# Mutating a nanobody against a Microbacterium DUF1905 protein

The target is a DUF1905 domain-containing protein from Microbacterium: MQIEFESAVTRWEKRVDDWFFATMPEEISLEIRELPAPQRGFGSLRVRARIGSSLWSTSIFFDGVAFVLPLKKAIRDAQGITEGDVVLVDLDIIDL

The starting nanobody, numbered sequentially along its chain: QVQLVESGGGLVQPGGSLRLSCVDSRSIIDALIVNWYRQAPGKERELVAALDFLDNTNYADSVKGRFTISRDNAKNTVYLQMRDLKPEDTAVYYCNLEFFDPSIESPWGQGTQVTVSS

Folding the sequences together gives this model.
């Protein structure tokens, strides 16, 4: 299943390092939650993600409101992404 | 090489308690999600409890209020505290880690047997 969305990049503050993420729109997230999927914690799904010229494999998981996409440092550095930037995300959801 | 080990299972009477442990050679603080599954004879493996990297928890309805997932990062260990055990909880219990990078392999361990005698 392929989707595209825009999201402002937000930060989670963690004990040892900050994590950054993009949030899937709530309506699309809820539709995906209704689909048959592997039983993993928090409904986690494997994806191929793309932002600009960067393509990588990762997982999305449901935070209780929407799916969130973690943005690892290597991707943020390659694309010049900082907190508050709006990114265009393409996902290929492999588990669906 | 991945070495995930579950332990703490055993034989217990109904209403009893057990605490399962999960230790992995990789740091559990780096896991996105830690899962506990169980598989009874002749049944499919089912998700029992999950703990995410922010310490949010999720439980199967059949165990809510009886099971508690937790972790001790200093010991690199995840726990499943099981209370008020029932014969229906009899199964092999498996811990399984999900990493931020899904290409990191997460093979199943041998599991730990929990038997609740009626």
């Amino acid at each position: 299943m392929q989707i595209e969305f825009e999201s402002a990049v937000t930060r989670w503050e963690k004990r040892v390092d900050d994590w950054f993420f993009a949030t899937m729109p709530e309506e699309i997230s809820l539709e995906i939650r209704e689909l048959p999927a592997p039983q993993r914690g928090f409904g986690s799904l494997r994806v191929r993600a793309r932002i600009g010229s960067s393509l990588w494999s990762t997982s999305i998981f449901f935070d209780g409101v929407a799916f969130v996409l973690p943005l690892k440092k290597a991707i943020r550095d390659a694309q010049g992404i900082t907190e508050g930037d709006v990114v265009l995300v393409d996902l290929d959801i492999i588990d669906l | 090489q991945v070495q995930l080990v579950e332990s703490g299972g055993g034989l217990v009477q109904p209403g009893g308690s057990l605490r399962l442990s999960c230790v992995d050679s990789r740091s559990i603080i780096d896991a996105l999600i830690v899962n506990w599954y169980r598989q009874a004879p002749g049944k499919e493996r089912e998700l029992v409890a999950a703990l995410d990297f922010l310490d949010n928890t999720n439980y199967a309805d059949s165990v809510k209020g009886r099971f508690t997932i937790s972790r001790d990062n200093a010991k690199n260990t995840v726990y499943l505290q099981m209370r008020d055990l029932k014969p229906e909880d009899t199964a092999v219990y498996y811990c399984n880690l999900e990493f931020f990078d899904p290409s990191i392999e997460s093979p199943w361990g041998q599991g730990t047997q929990v038997t609740v005698s009626s």

All structures and binding outcomes here come from computer prediction, not from measurement.

## CDR2 and CDR3 on the target's aromatic residues

The binder's Asp52 rests on target Phe42, while its Phe100 contacts Trp19 and Pro70 and makes a backbone hydrogen bond with Thr58. What does D52I/F100I do to affinity? It is predicted to lower it, so the starting design remains the current lead. No reliable pose emerges. Losing the aromatic ring may matter, but neither mutation can be blamed alone.

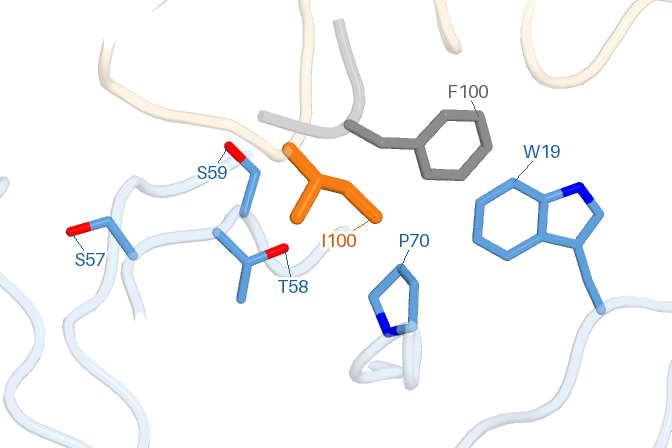
F100I overlaid on the earlier pose near Trp19, Thr58 and Pro70, with the old side chain gray, the new one orange and target residues blue. In every panel, a dashed line is a polar contact in that particular model; a bond that most other predictions lack is treated as absent in the text.

The binder's Leu51 and Thr57 only graze target Phe42. Does L51K/T57V improve affinity? No, predicted affinity is steady, and the lead stays. Both replacements remain just as peripheral, which probably explains the tolerance.

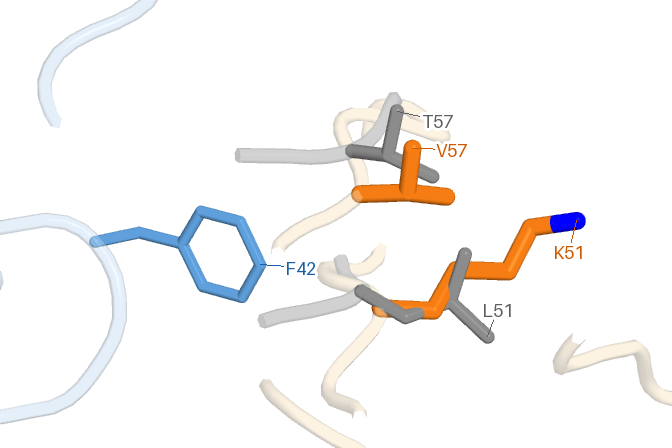
L51K/T57V beside target Phe42.

The binder's Asn56 lies against target Phe42, and its Pro102 against Arg46, Ser57 and Thr58. Can you order N56L/P102A without worrying about losing binding? Yes, binding is expected to improve, and this candidate becomes the current lead. Leu56 offers Phe42 a nonpolar surface. Ala102 keeps proline's contacts and adds a backbone-to-backbone hydrogen bond with Ser57, plausibly because it has the amide hydrogen that proline lacks. Either mutation could contribute.

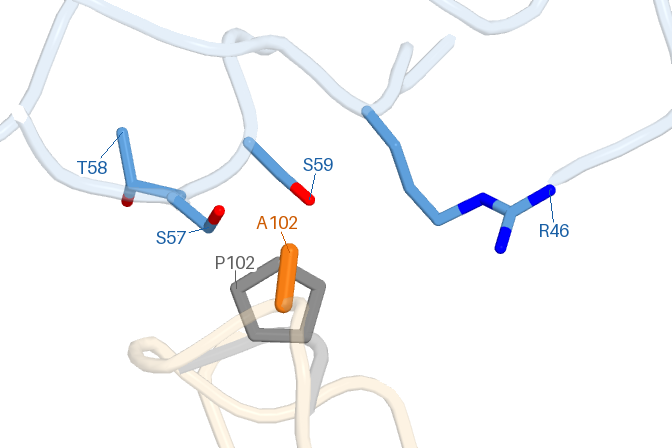
P102A with target Arg46, Ser57 and Thr58.

## The Gln39–Phe42 loop and the Ser57 strand

The binder's Asn35 hydrogen-bonds to the backbone of target Gly41, and Ala102 sits against Arg46, Ser57 and Thr58. What does N35E/A102M do to affinity? The prediction falls sharply, and the candidate is dropped. The pose shifts, and the hydrogen bonds to Gly41 and Ser57 disappear, as does the one from binder Tyr37 to Gln39. Glutamate cannot donate a hydrogen bond as asparagine does, and methionine may be too bulky.

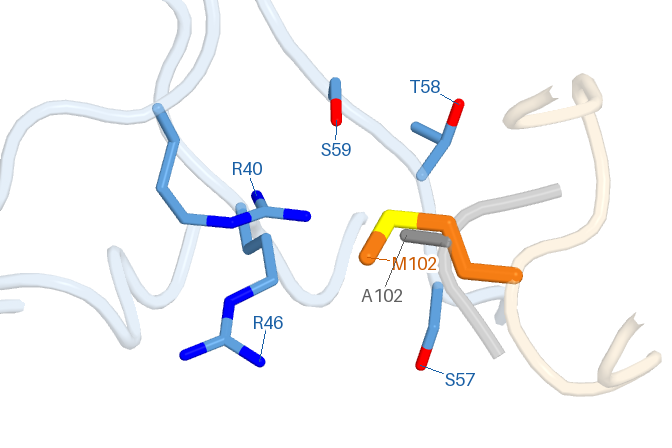
A102M with target Arg46, Ser57 and Thr58.

The binder's Asn58 leans on target Phe42, and its Ser103 brushes Ser57. Does N58E/S103T improve affinity? Yes, predicted affinity improves, and both mutations carry forward. Glu58 keeps the packing and adds a hydrogen bond to the Phe42 backbone, while Thr103 stays marginal. That bond is the likelier cause, though the pair is not separated.

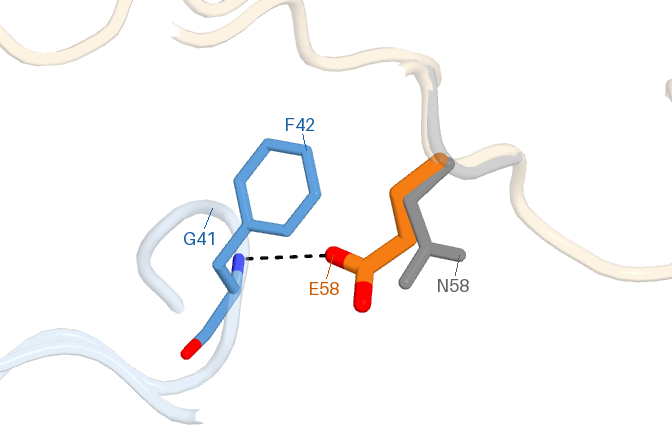
N58E beside target Gly41 and Phe42.

With the binder's Glu58 both touching and hydrogen-bonding to target Phe42, can you safely order E58K? No, modelled binding drops, so Glu58 stays. Lysine still reaches Phe42 but loses the bond, and new polar contacts elsewhere do not compensate. This suggests that the site prefers a hydrogen-bond acceptor.

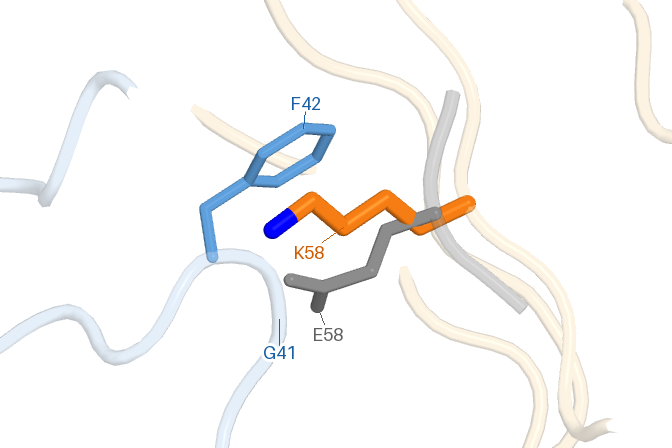
E58K beside target Gly41 and Phe42.

The binder's Leu51 skims target Phe42, and its Asp101 skims Ser57. What does L51F/D101T do to affinity? It lowers the predicted affinity, leaving the lead unchanged. Phe51 gains nothing and Thr101 now grazes Lys72, while neighboring Ala102 loses both Arg46 and Ser57. Asp101 may help shape CDR3, although an effect of Phe51 cannot be excluded.

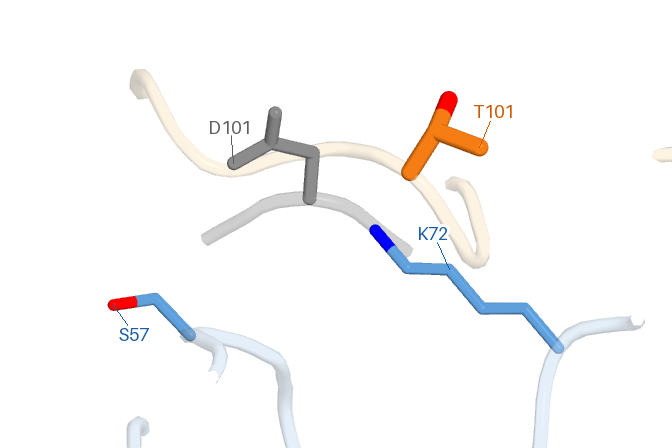
D101T near target Ser57 and Lys72.

## The CDR2 tip and the charges on CDR3

The binder's Phe53 meets the target's Trp19, Phe21 and Phe61. Does F53V improve affinity? Yes, computed affinity rises, making this the current lead. Valine gives up Phe21 but keeps the other two, while binder Asp52 gains Phe61 and Phe100 gains Lys72. A smaller hydrophobic side chain probably lets its neighbors settle closer.

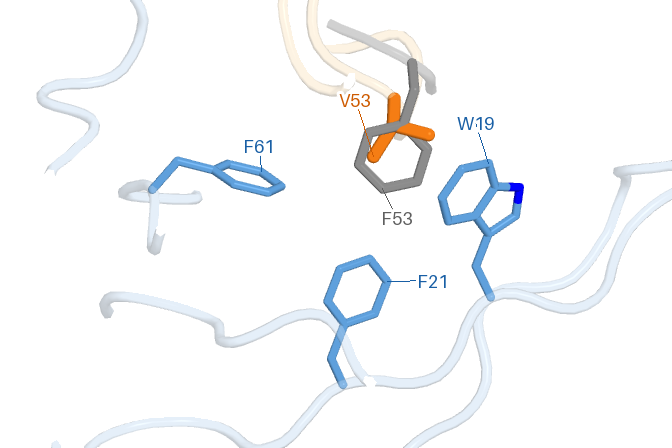
F53V among target Trp19, Phe21 and Phe61.

The binder's Asp52 now touches target Phe42 and Phe61, while Asp55 has no stable partner. Can you order D52S/D55F without losing binding? Yes, binding is expected to hold steady, though the lead is not replaced. Ser52 keeps both contacts and Phe55 merely brushes Trp12, so neither negative charge appears essential.

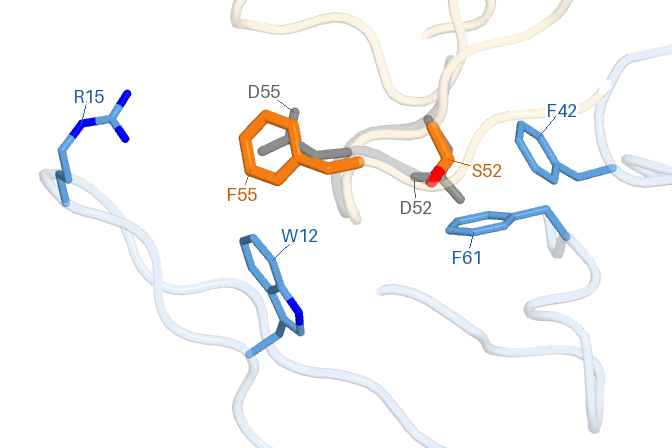
D52S/D55F with target Trp12, Phe42 and Phe61.

The binder's Glu98 forms a salt bridge with target Arg40 and a hydrogen bond with Ser44, and Glu105 pairs with Arg46. What does E98W/E105D do to affinity? It is predicted to lower it greatly, and both glutamates stay. Trp98 lies against Ser44 and Ser59 but loses both polar links, whereas Asp105 keeps its salt bridge. That points toward Trp98 without proving it responsible.

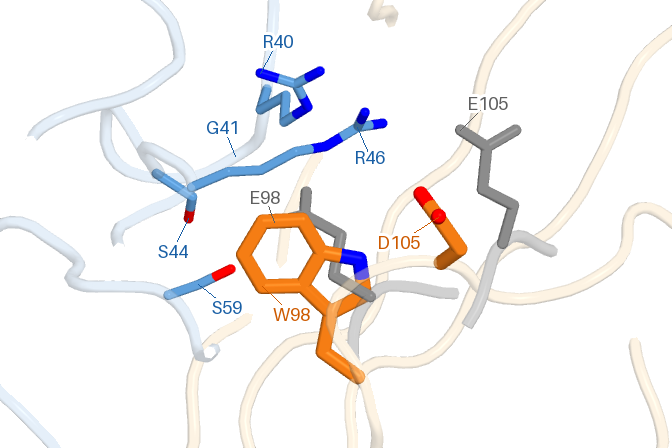
E98W/E105D with target Arg40, Ser44, Arg46 and Ser59.

In the current lead, binder Asp55 has no lasting contact with the target. Does D55G improve affinity? No, the prediction is about the same, and Asp55 is kept. Glycine makes no stable contact either, so there seems little to lose.

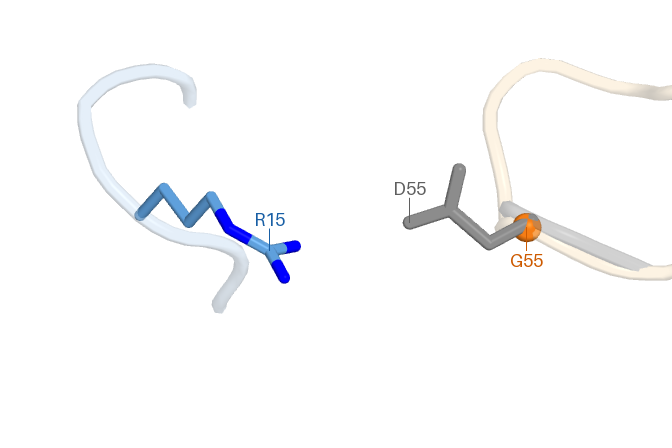
D55G near target Arg15.

Can you order D55L, at that same unengaged binder position, without worrying about binding? Yes, modelled binding holds steady, and the lead stands. Leucine reaches target Arg15, but this contact is apparently too peripheral to help.

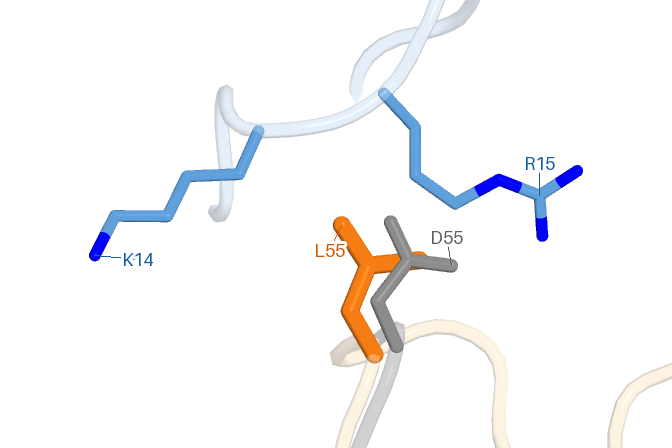
D55L near target Lys14 and Arg15.

The binder's Leu54 nestles against target Trp12, Phe21 and Phe61, and Glu105 bridges to Arg46. What does L54I/E105N do to affinity? It leaves predicted affinity essentially unchanged, and neither mutation is adopted. Ile54 loses Phe61 and Asn105 only grazes Arg46, suggesting that this aromatic contact and the salt bridge are both dispensable.

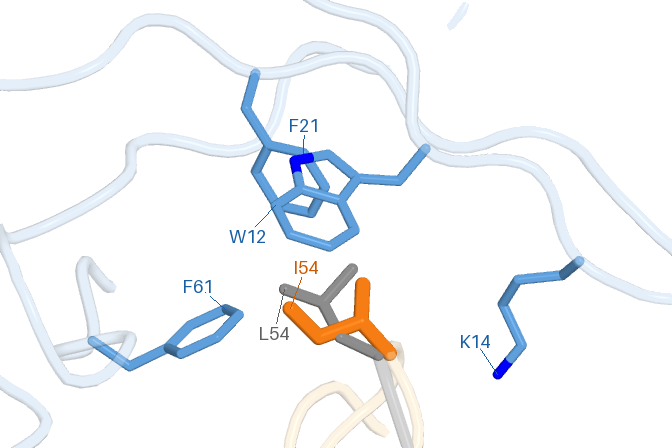
L54I with target Trp12, Phe21 and Phe61.

## Backbone and fit around Phe42 and Ser57

The binder's Leu56 spans target Phe42 and Asp63, with Glu105 still paired to Arg46. Does L56P/E105D improve affinity? No, computed affinity drops steeply, and the candidate is set aside. Pro56 keeps only Phe42, Asp105 loses steady contact, and binder Leu54 and Ala102 each lose a partner. Since Asn105 was tolerated, proline distorting CDR2 is a plausible cause. However, both candidates carrying Asp105 fare badly, so it remains suspect too.

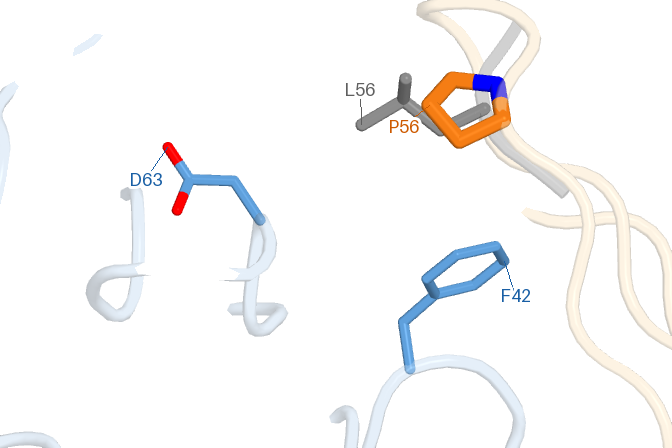
L56P with target Phe42 and Asp63.

The binder's Ile33 covers target Gly41, Phe42 and Phe61, and Ala102 holds its backbone bond to Ser57. Can you order I33L/A102H without losing binding? No, binding is predicted to be far weaker, so the lead stays. Leu33 loses Gly41. His102 gains a hydrogen bond to Ser59 but loses the one to Ser57, and binder Glu98 parts from Arg40. The larger ring may displace CDR3, though Leu33 could share the blame.

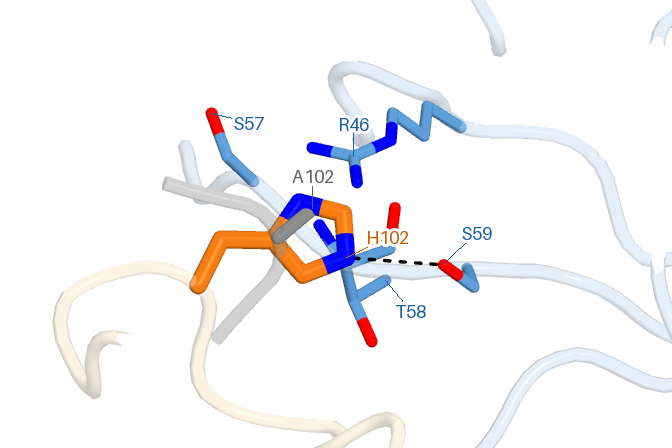
A102H with target Arg46, Ser57, Thr58 and Ser59.

Binder Glu58 bonds to the backbone of target Phe42, and Ala102 to that of Ser57. What does E58G/A102N do to affinity? It lowers the prediction substantially, and neither mutation is kept. Asn102 retains the Ser57 bond and adds bonds to the Val47 and Thr58 backbones. Yet Gly58 hardly reaches Phe42, and binder Asn35 and Tyr37 lose their bonds to Gly41 and Gln39. Gains along the strand apparently cannot offset a loosened grip on the loop, whichever mutation causes it.

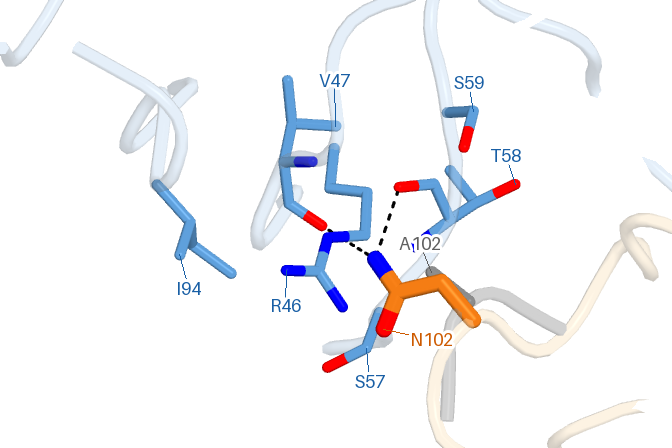
A102N with target Arg46, Val47, Ser57 and Thr58.

Binder Ala102 touches target Arg46, Ser57 and Thr58 and pairs with the Ser57 backbone. Does restoring proline with A102P improve affinity? No, predicted affinity falls a long way, and alanine stays. Proline touches the same residues but cannot donate the backbone hydrogen bond. This lone mutation supports a real role for Ala102 in the earlier gain.

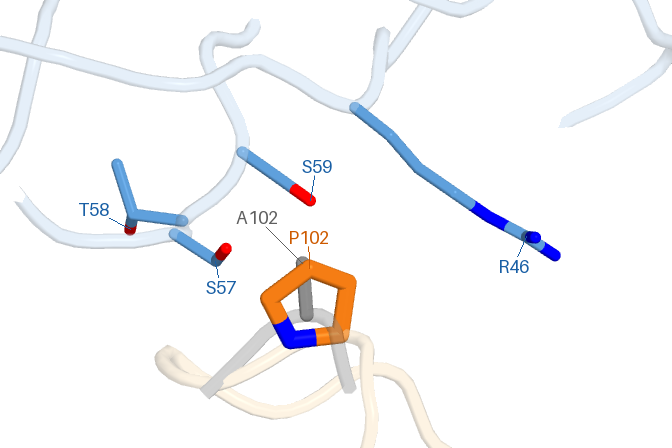
A102P with target Arg46, Ser57 and Thr58.

## What the target wants from a binder

The best design carries F53V/N56L/N58E/P102A/S103T and is predicted to bind far better than the start, with a confidently modelled interface: QVQLVESGGGLVQPGGSLRLSCVDSRSIIDALIVNWYRQAPGKERELVAALDVLDLTEYADSVKGRFTISRDNAKNTVYLQMRDLKPEDTAVYYCNLEFFDATIESPWGQGTQVTVSS

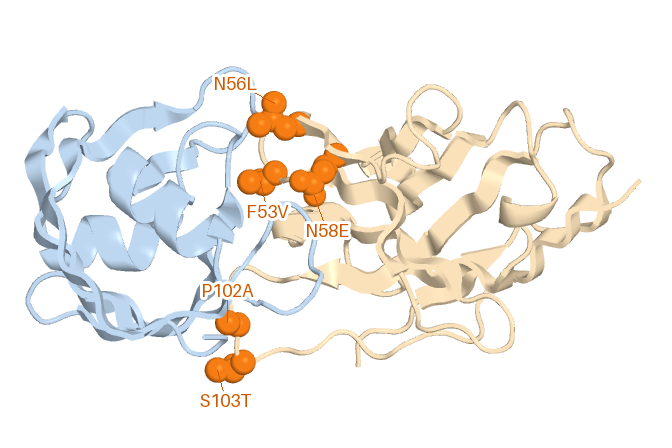
The final complex, with the target pale blue, the binder pale orange and side chains that differ from the start as orange spheres.

The predictions favor hydrophobic cover for the target's aromatic residues. Binder Ile33 and Leu56 lie on Phe42, Val53 and Leu54 share the patch formed by Trp12, Trp19, Phe21 and Phe61, and Phe100 meets Trp19 and Pro70. At position 53, compact valine does better than phenylalanine.

They also favor hydrogen bonds to the target's backbone: binder Tyr37 to Gln39, Asn35 to Gly41, Glu58 to Phe42, Phe100 to Thr58 and Ala102 to Ser57. Position 58 appears to want an acceptor, and position 102 a small residue with a free backbone amide. Glu98 suits the target's Arg40 and Ser44, whereas binder position 55 tolerates varied side chains and the salt bridge from Glu105 seems optional.

The clearest things to avoid are proline at 102 and lysine at 58. Larger residues at 102, tryptophan at 98, proline at 56 and aspartate at 105 also look risky, although each appears only alongside another mutation.